Researcher: The target is the Regulator of ribonuclease activity B domain-containing protein from Actinomycetota: MWLLDRLRKAPPAPAEADRLMLRQLESLGANLTRPRHVLHFLYFADETHARSAAQAIDRAGYEVTVSPPDDEAGPMWSVRAEATRVVDATTVDAFRSWFERVAAEHTGEYDGWEAAAQP
The starting antibody Fv, heavy chain and light chain: VH: QVQLQQSGAELVKPGASVKLSCTPSGFYFRRRTIQWVKQRPEQGLEWIGRIIPFYGKTKYDPKFQGKATITADTSSNTAYLQLSSLTSEDTAVYYCASNGGDGINGRGFAYWGQGTTVTVSS VL: DIEMTQSPSSLGVSVGEKVTMSCKSSQNLFNEKYKVNALAWYQQKPGQSPKLLIYWASKRESGVPDRFTGTGSGTDFTLTISSVKAEDLAVYYCQQSVSSPLTFGAGTKLELK

Predicted starting complex, target first:
């Protein structure tokens, strides 16, 4: 009973979480066929890996910010990638796969994305 | 159209404790910072503290140390604010909020819950 | 703790007027690591949660109309609404996040004359 209750309340898998975010955008009035501002978040244990990932992400056409650890941001180096693009089920699957691969290649983790409700 | 869902209103007696919850809708908070803010009737906003759930790191305004306890359960994607030894001064709306993914200093609280009203009556 | 002083406490306006409100901090809000002023502005309408308008003193949050402008640096900051609409009637709060504890101003209430 306790285990079943925990399973029913478990956080959604990344693909399910992405679909929930897309539905949230639509509920806020977003037309998903139009480009919108998107933020992507990656985390790395050290500066060298963060900056090497940032170079790869920058070459892919993103605006990239690298931030050191601090008391408010946590103990990891962070990389934020920004773009304006169409965000729908297909494009979300594609960029999640791409960012997860880039993060892994540079010994980091992709933590997800956020997008503006209005284009 | 709230992206942070908070627990319902609480009516409690002085001296009791309450535990309020905050669950993101449509994302995992992971390394996203969850902030707690108090707003008393006819008064402004007071920052209570925050948690970075992935790391378990908390920070409090000293005025709330001993009063407030901020926790998170990553398996349920839920953050909590516990208030102890309630008095009439604790009657307020309590908000959870988030800076978004990177929590960068000065970025502001982009996401807010709907607020939970706590009423302490003798 | 950094004290945030907002003025005026309330302000009566007519639709279409330009309004300004002040936020002053007891300490410099410039964050040297990020090269930004760590000041945000929020709008709170009756019965609603606060809404982020401006961050880094002057950067408009996505979806915020361009009639809202944040200016200032260091210890002195201003929020300007170039032409007030009825929907702008709210309390406006500034907030610093350069150092813990994070602190808000007491608010400026914008009311219709």
């Amino acid at each position: 009973m306790w285990l079943l209750d925990r399973l029913r309340k478990a956080p959604p898998a990344p693909a399910e979480a992405d679909r929930l975010m897309l539905r949230q955008l639509e509920s806020l009035g977003a037309n998903l066929t139009r480009p919108r501002h998107v933020l992507h978040f990656l985390y790395f244990a050290d500066e060298t890996h963060a900056r090497s990932a940032a170079q790869a992400i920058d070459r892919a056409g993103y605006e990239v910010t690298v931030s050191p650890p601090d008391d408010e941001a946590g103990p990891m180096w962070s990389v934020r990638a920004e773009a304006t693009r169409v965000v729908d089920a297909t494009t979300v699957d594609a960029f999640r796969s791409w960012f997860e691969r880039v993060a892994a290649e540079h010994t980091g983790e992709y933590d997800g994305w956020e997008a503006a409700a209005q284009p | 159209q709230v992206q942070l869902q908070q627990s319902g209103a609480e009516l409690v007696k002085p001296g009791a404790s309450v535990k309020l919850s905050c669950t993101p809708s449509g994302f995992y908070f992971r390394r996203r910072t969850i902030q707690w803010v108090k707003q008393r009737p006819e008064q402004g906003l007071e920052w209570i503290g925050r948690i970075i759930p992935f790391y378990g790191k908390t920070k409090y305004d000293p005025k709330f140390q001993g009063k407030a306890t901020i926790t998170a359960d990553t398996s349920s994607n839920t953050a909590y604010l516990q208030l102890s030894s309630l008095t009439s001064e604790d009657t307020a709306v309590y908000y959870c909020a988030s800076n978004g993914g990177d929590g960068i200093n000065g970025r502001g609280f982009a996401y807010w819950g709907q607020g939970t009203t706590v009423t302490v009556s003798s | 703790d950094i004290e945030m002083t907002q003025s005026p406490s309330s302000l009566g306006v007519s639709v279409g007027e330009k309004v300004t409100m002040s936020c002053k901090s007891s300490q410099n809000l410039f964050n040297e690591k990020y090269k930004v002023n760590a000041l945000a502005w929020y709008q709170q309408k009756p019965g609603q949660s606060p809404k982020l308008l401006i961050y880094w003193a002057s950067k408009r949050e996505s979806g915020v109309p361009d009639r809202f402008t944040g200016t200032g640096s260091g210890t002195d900051f201003t929020l300007t609404i170039s032409s007030v609409k009825a929907e702008d009637l709210a309390v406006y709060y500034c907030q610093q996040s350069v150092s813990s504890p994070l602190t808000f101003g007491a608010g400026t209430k914008l009311e219709l004359k």
Residues are numbered straight along each chain. The structures and the changes in binding discussed here are a model's predictions; none of them has been observed in an experiment.

Researcher: The first design is heavy F27Y + R32F, both in CDR-H1. F27 has no lasting contact with the target, while the R32 side chain hydrogen-bonds to the backbone of target W113. Is F27Y + R32F likely to be harmful to binding?

Modeller: Yes, likely harmful: it is predicted to bind worse than the starting antibody, which remains the reference. The model can't place either new side chain with confidence, so there are no new contacts to read. Phenylalanine can't replace arginine's polar side-chain bond, which may be part of the loss, but the two changes come together and neither can be blamed alone.

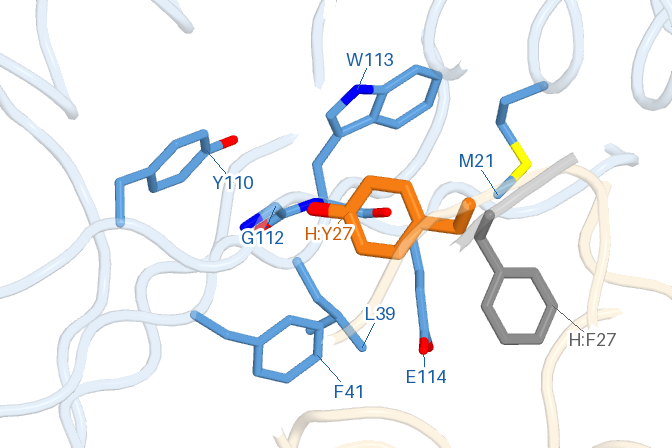
Heavy F27Y laid onto the earlier design's pose, with the old side chain in gray, the new one in orange and target residues M21, L39, F41, Y110, G112, W113 and E114 in blue. Here and below, any dashes link polar atoms that lie close in one sampled model; some don't hold up in repeat predictions, and the text doesn't count them.

Researcher: Next is heavy Y111H, in CDR-H3. Y111 hydrogen-bonds to target E114. What happens to binding if we go with Y111H?

Modeller: Nothing much; predicted binding is roughly unchanged, and the reference stays as it is. H111 makes no lasting contact with the target, so the bond to E114 is gone. That bond probably contributes little to the prediction.

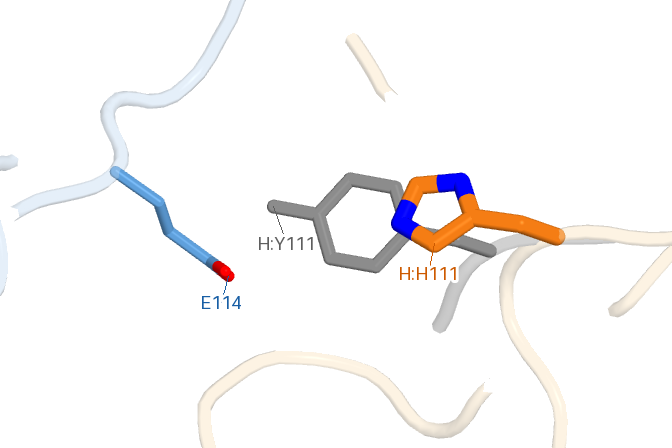
Heavy Y111H beside target residue E114.

Researcher: Then heavy G103I, also in CDR-H3. G103 only grazes target E72 and A73. Is G103I deleterious to binding of the target?

Modeller: No, it is predicted to be neutral, and the reference keeps G103. I103 now rests against A73, and light Y34 gains contact with D70. Isoleucine adds apolar surface that glycine lacks, but the extra contact seems to be worth little here.

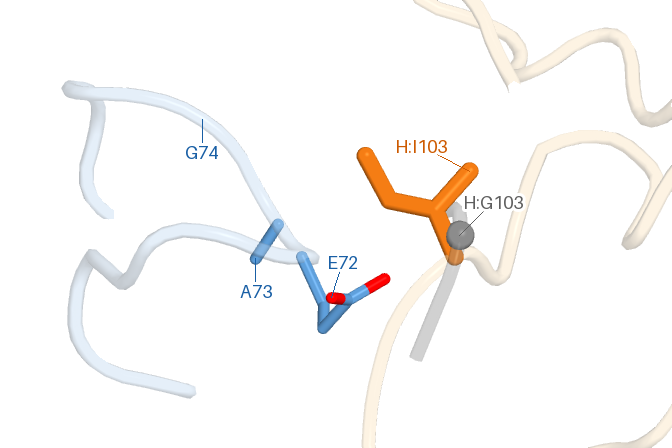
Heavy G103I with target residues E72, A73 and G74.

Researcher: Now heavy F27V + Y28T, in CDR-H1. F27 still has no lasting contact, and Y28 lies against target P11 and P12. Tell me if F27V + Y28T compromises binding.

Modeller: It doesn't; the pair is predicted to strengthen it, so V27 and T28 both enter the reference. V27 merely skims M21. T28 leaves the prolines, settles against A17, M21 and W113, and its side chain hydrogen-bonds to W113's backbone. Nearby, F29 gains contact with F41 and D111, and R30's backbone bonds to D111, while G101's backbone loses its bond to Y43. Threonine is small and can hydrogen-bond, which may suit this spot, though the model doesn't separate its effect from that of V27.

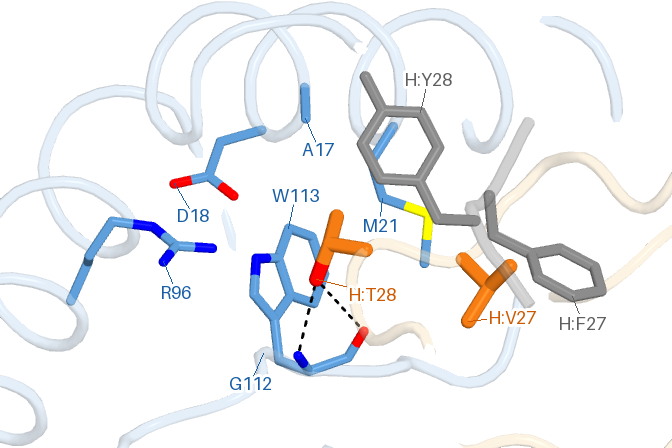
Heavy F27V and Y28T in the new pose, with the old binder overlaid and target residues A17, D18, M21, R96, G112 and W113.

Researcher: Against that reference, heavy R30M + I52F, in CDR-H1 and CDR-H2. R30's backbone hydrogen-bonds to D111, and I52 lightly touches D71, E72, A73 and G74. Is R30M + I52F likely to be harmful to binding?

Modeller: Yes, likely harmful; binding is predicted to be worse, and the reference stands. F52 does press against E72, A73 and G74, but M30 has only slight contact with D111. Elsewhere, T28 loses its bond to W113's backbone, R31's backbone loses its bond to D111, and Y55 loses contact with G74. Methionine also removes a positive charge near an acidic residue, a plausible part of the cause, but the pair can't be split.

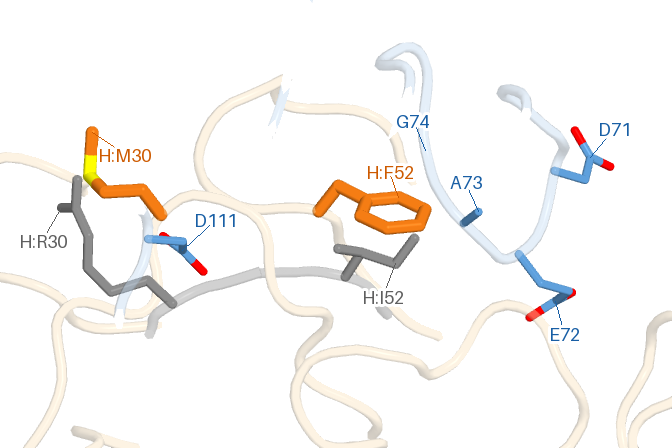
Heavy R30M and I52F with target residues D71, E72, A73, G74 and D111.

Researcher: Next, heavy T33R + I104A, in CDR-H1 and CDR-H3. T33 has only marginal contact with E72, and I104 sits against A73. What happens to binding if we go with T33R + I104A?

Modeller: Binding is predicted to get weaker, and neither change is kept. R33 forms a salt bridge with E72 and hydrogen-bonds to its backbone, yet A104 has only light contact with S67 and S78. T28 also loses A17, and K59 loses its salt bridge with D71. Alanine offers less apolar surface than isoleucine, which may contribute, though the two changes aren't tested apart. The new salt bridge, at least, isn't enough to rescue the design.

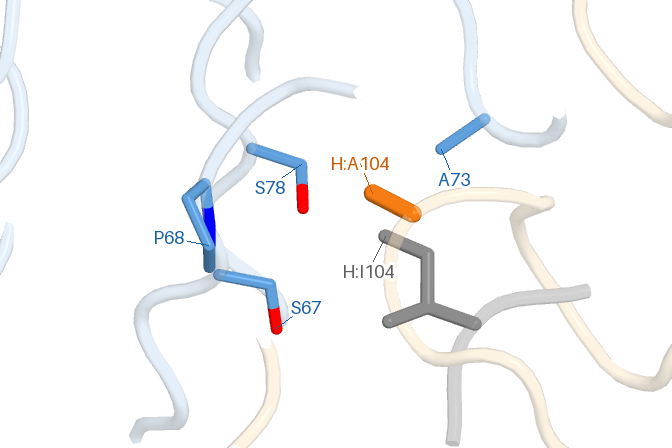
Heavy I104A with target residues S67, P68, A73 and S78.

Researcher: Now heavy R31D, in CDR-H1, with light Y34F, in CDR-L1. R31 lies against Y43 and D111, forms salt bridges with E109 and D111, and bonds to D111 through its backbone. Light Y34 lightly touches S67, P68 and D70. Is R31D + Y34F deleterious to binding of the target?

Modeller: Yes, deleterious: predicted binding is far worse, and the reference is unchanged. Neither new residue can be placed reliably. R31D puts a negative charge where a positive one faced two acidic residues, so repulsion is a likely contributor, but this design doesn't isolate it from Y34F.

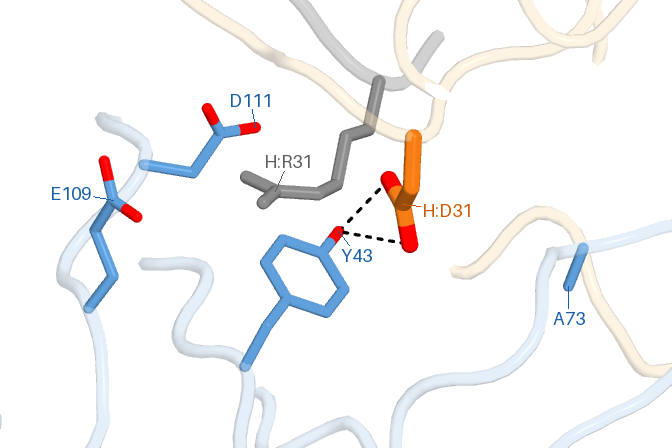
Heavy R31D with target residues Y43, A73, E109 and D111.

Researcher: Heavy G101P, in CDR-H3. In the reference, G101 makes slight contact with L39, F41 and E114. Tell me if G101P compromises binding.

Modeller: No, binding is predicted to stay intact, at about the reference's level, and G101 is retained. P101 rests against L39, and light Y34 picks up P68, while heavy D102 loses F41. Those modest gains and losses may simply offset each other.

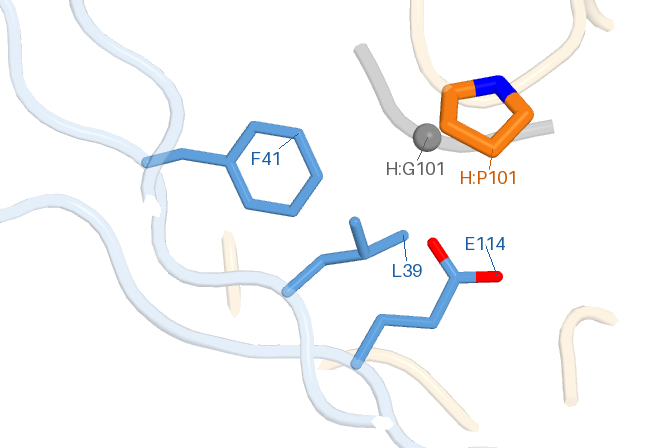
Heavy G101P with target residues L39, F41 and E114.

Researcher: Heavy R31D comes up again, this time with heavy N105D in CDR-H3. R31 has the same contacts with Y43, E109 and D111 as before, and N105 just reaches R80. Is R31D + N105D likely to be harmful to binding?

Modeller: Yes, likely harmful, and by a large predicted margin; the reference holds. Again, neither new side chain has a trustworthy position. Both designs with R31D do far worse, each with a different partner, so the charge reversal beside E109 and D111 is the leading suspect. It is still never tested alone.

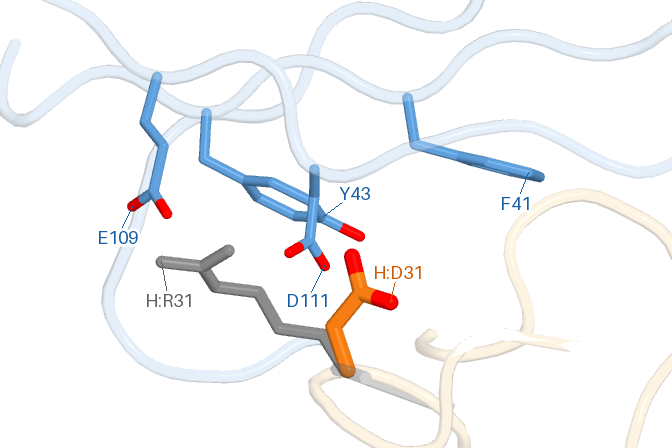
Heavy R31D laid onto the earlier design's pose, with target residues F41, Y43, E109 and D111.

Researcher: On the light chain, K33L in CDR-L1. K33 lies against P68 and forms a salt bridge with D70. What happens to binding if we go with K33L?

Modeller: Nothing really; it's predicted to be roughly unchanged, and K33 stays in the reference. L33 keeps the contact with P68 but can't form the salt bridge. Light Y34 gains contact with S67 and a side-chain bond to P68's backbone, while heavy R32 loses its salt bridge with E114. The apolar contact with proline, which leucine preserves, may matter more here than the lysine's charge.

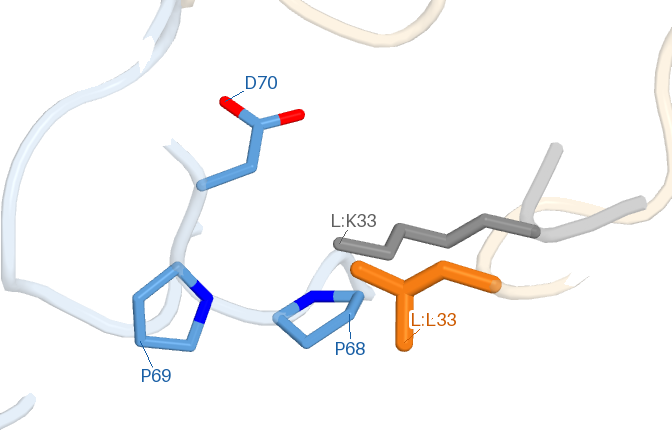
Light K33L with target residues P68, P69 and D70.

Researcher: Heavy G26Q + Y55F, in CDR-H1 and CDR-H2. G26's backbone hydrogen-bonds to Q24, and Y55 lies against G74, P75 and M76. Is G26Q + Y55F deleterious to binding of the target?

Modeller: Yes, deleterious; predicted binding is far worse, and the reference remains. The model gives no dependable placement for Q26 or F55, so the contacts don't explain the drop. Glutamine adds bulk where glycine has no side chain, and phenylalanine lacks tyrosine's hydroxyl. Either could matter.

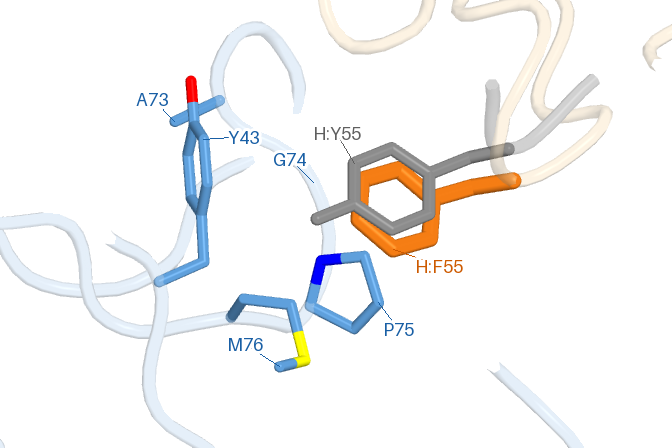
Heavy Y55F with target residues Y43, A73, G74, P75 and M76.

Researcher: Heavy K57N, in CDR-H2. K57 lies against D71, forms a salt bridge with it and hydrogen-bonds to its backbone. Tell me if K57N compromises binding.

Modeller: It doesn't; it is predicted to strengthen it, and N57 joins V27 and T28 in the reference. This runs against the contacts: N57 only lightly meets D71 and G74, and K59 loses its salt bridge with E72. Nothing in the modelled interface accounts for the gain. It does show that a visible salt bridge is no guarantee of a better prediction.

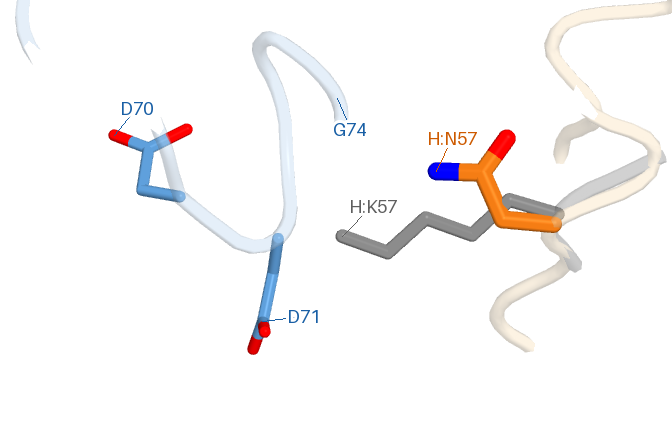
Heavy K57N with target residues D70, D71 and G74.

Researcher: From that reference, heavy F29Q, in CDR-H1. F29 lies against F41, D111 and G112. Is F29Q likely to be harmful to binding?

Modeller: No, likely beneficial, and the predicted gain is large. Q29 becomes part of the reference. It keeps contact with F41, hydrogen-bonds to Y43, and pairs backbone to backbone with D111. Around it, Q1 bonds to A117's backbone, and V2 and V27 both reach E114. There are losses too: G26's backbone bond to Q24, T28's contact with W113, and I104's contact with A73. Glutamine can hydrogen-bond where phenylalanine's side chain can't, a likely advantage beside Y43.

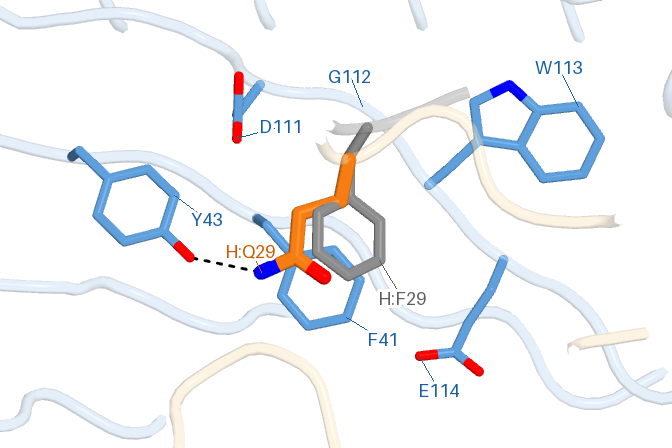
Heavy F29Q with target residues F41, Y43, D111, G112, W113 and E114.

Researcher: Heavy G26V + N57G, in CDR-H1 and CDR-H2. G26 now makes only passing contact with M21, Q24 and E114, and N57 does the same with D71. What happens to binding if we go with G26V + N57G?

Modeller: Binding is predicted to get much weaker, so G26 and N57 both stay. V26 presses against E114 and A115, G57 has no lasting contact, and the whole pose shifts. Q1 loses A117 and V2 loses E114, although D102 gains a bond to S78 and I104 regains A73. Valine's added bulk may disturb the neighboring contacts, but the change at 57 comes with it.

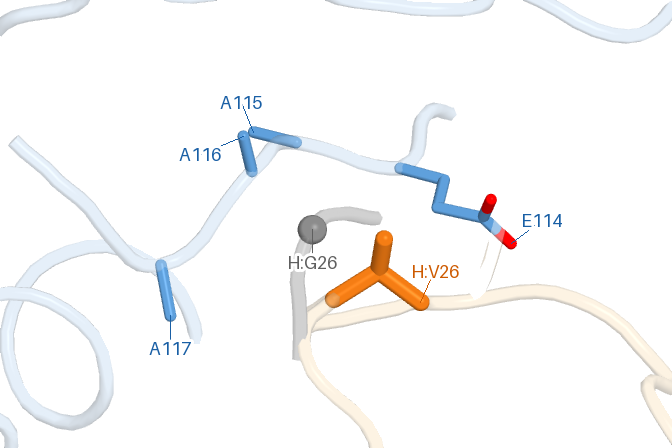
Heavy G26V in the new pose, with the old binder overlaid and target residues E114, A115, A116 and A117.

Researcher: Heavy D102L, in CDR-H3. D102 lies against R80 and forms a salt bridge with it. Is D102L deleterious to binding of the target?

Modeller: No, it is predicted to be neutral, and D102 remains in the reference. L102 still rests against R80 without the salt bridge, and I104 gains contact with D70 and A73. Those apolar contacts may offset the lost charge pairing.

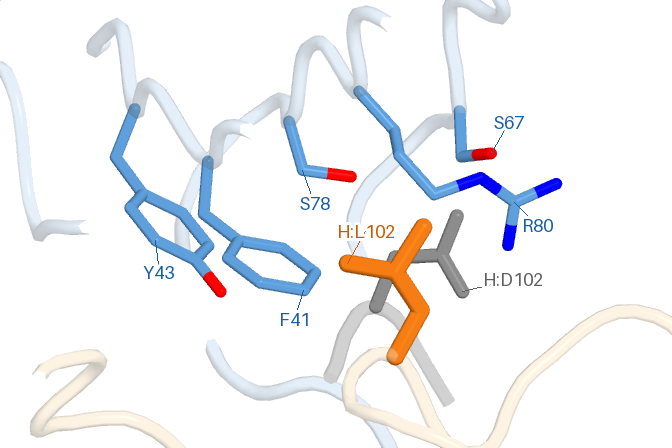
Heavy D102L with target residues F41, Y43, S67, S78 and R80.

Researcher: Heavy R32P + D102Y, in CDR-H1 and CDR-H3. R32 forms a salt bridge with E114, and D102 has the same contacts with R80. Tell me if R32P + D102Y compromises binding.

Modeller: Yes, binding is predicted to be compromised, and severely; the reference is unchanged. Y102 finds plenty to touch: Y43, A73 and S78, plus a bond to M76's backbone. P32 has no lasting contact, and Q29 loses its bonds to Y43 and D111. Losing D102's salt bridge is tolerated in D102L, so that loss alone is an unlikely cause. Proline's lack of charge opposite E114 may contribute, but tyrosine's bulk could as well.

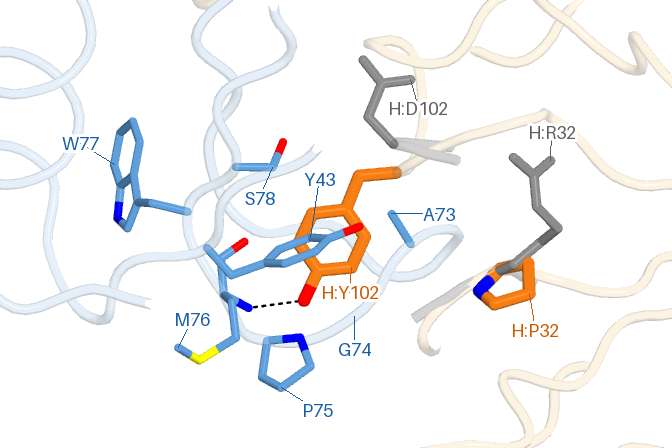
Heavy R32P and D102Y with target residues Y43, A73, G74, P75, M76, W77 and S78.

Researcher: Which design is best overall, then?

Modeller: The one carrying heavy F27V, Y28T, F29Q and K57N, with the light chain unchanged. It is predicted to bind far better than the starting antibody: VH: QVQLQQSGAELVKPGASVKLSCTPSGVTQRRRTIQWVKQRPEQGLEWIGRIIPFYGNTKYDPKFQGKATITADTSSNTAYLQLSSLTSEDTAVYYCASNGGDGINGRGFAYWGQGTTVTVSS VL: DIEMTQSPSSLGVSVGEKVTMSCKSSQNLFNEKYKVNALAWYQQKPGQSPKLLIYWASKRESGVPDRFTGTGSGTDFTLTISSVKAEDLAVYYCQQSVSSPLTFGAGTKLELK

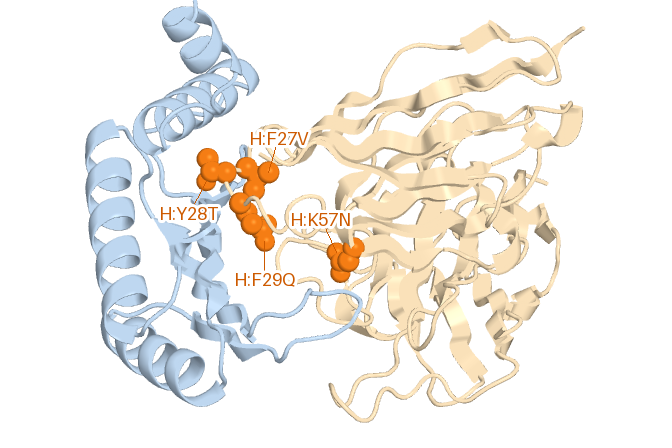
The whole final complex, with the target in pale blue, the binder in pale orange and the side chains that differ from the start shown as orange spheres.

Researcher: What does this target want from a binder?

Modeller: The predictions favor a heavy-chain CDR-H1 that carries much of the interface. At 29, they favor a polar side chain that can hydrogen-bond near Y43 while keeping contact with F41; glutamine does this, and it is tested alone. At 28, a small polar residue such as threonine fits beside A17, M21 and W113's backbone, with valine at 27, though those two are only tested together.

Next come the arginines at 30, 31 and 32, facing acidic E109, D111 and E114. The predictions favor keeping them positive, and above all avoiding a negative charge at 31. The doubt is that every replacement there comes with a partner, and K33L loses R32's bridge to E114 at no predicted cost. Glycine looks safest at 26, since both designs that add a side chain there do far worse, again with partners.

In CDR-H2, asparagine is preferred to lysine at 57, for reasons the contacts don't show. Y55, against G74 and P75, is best left alone, as its only replacement sits in a failing pair. R50 and K59 meet acidic D71 and E72 and are never varied.

CDR-H3 is more forgiving. Single changes at 101, 103, 102 and 111 are predicted to be neutral, so those positions leave room to vary, though tyrosine at 102 is suspect. An apolar residue at 104 is a cautious choice. On the light chain, position 33 mainly needs contact with P68, which lysine and leucine both provide, and Y34 is worth keeping beside P68 and D70.

The broader caution is against chasing single contacts. An added salt bridge at T33R doesn't save its design, and a lost one at K57N comes with a predicted gain.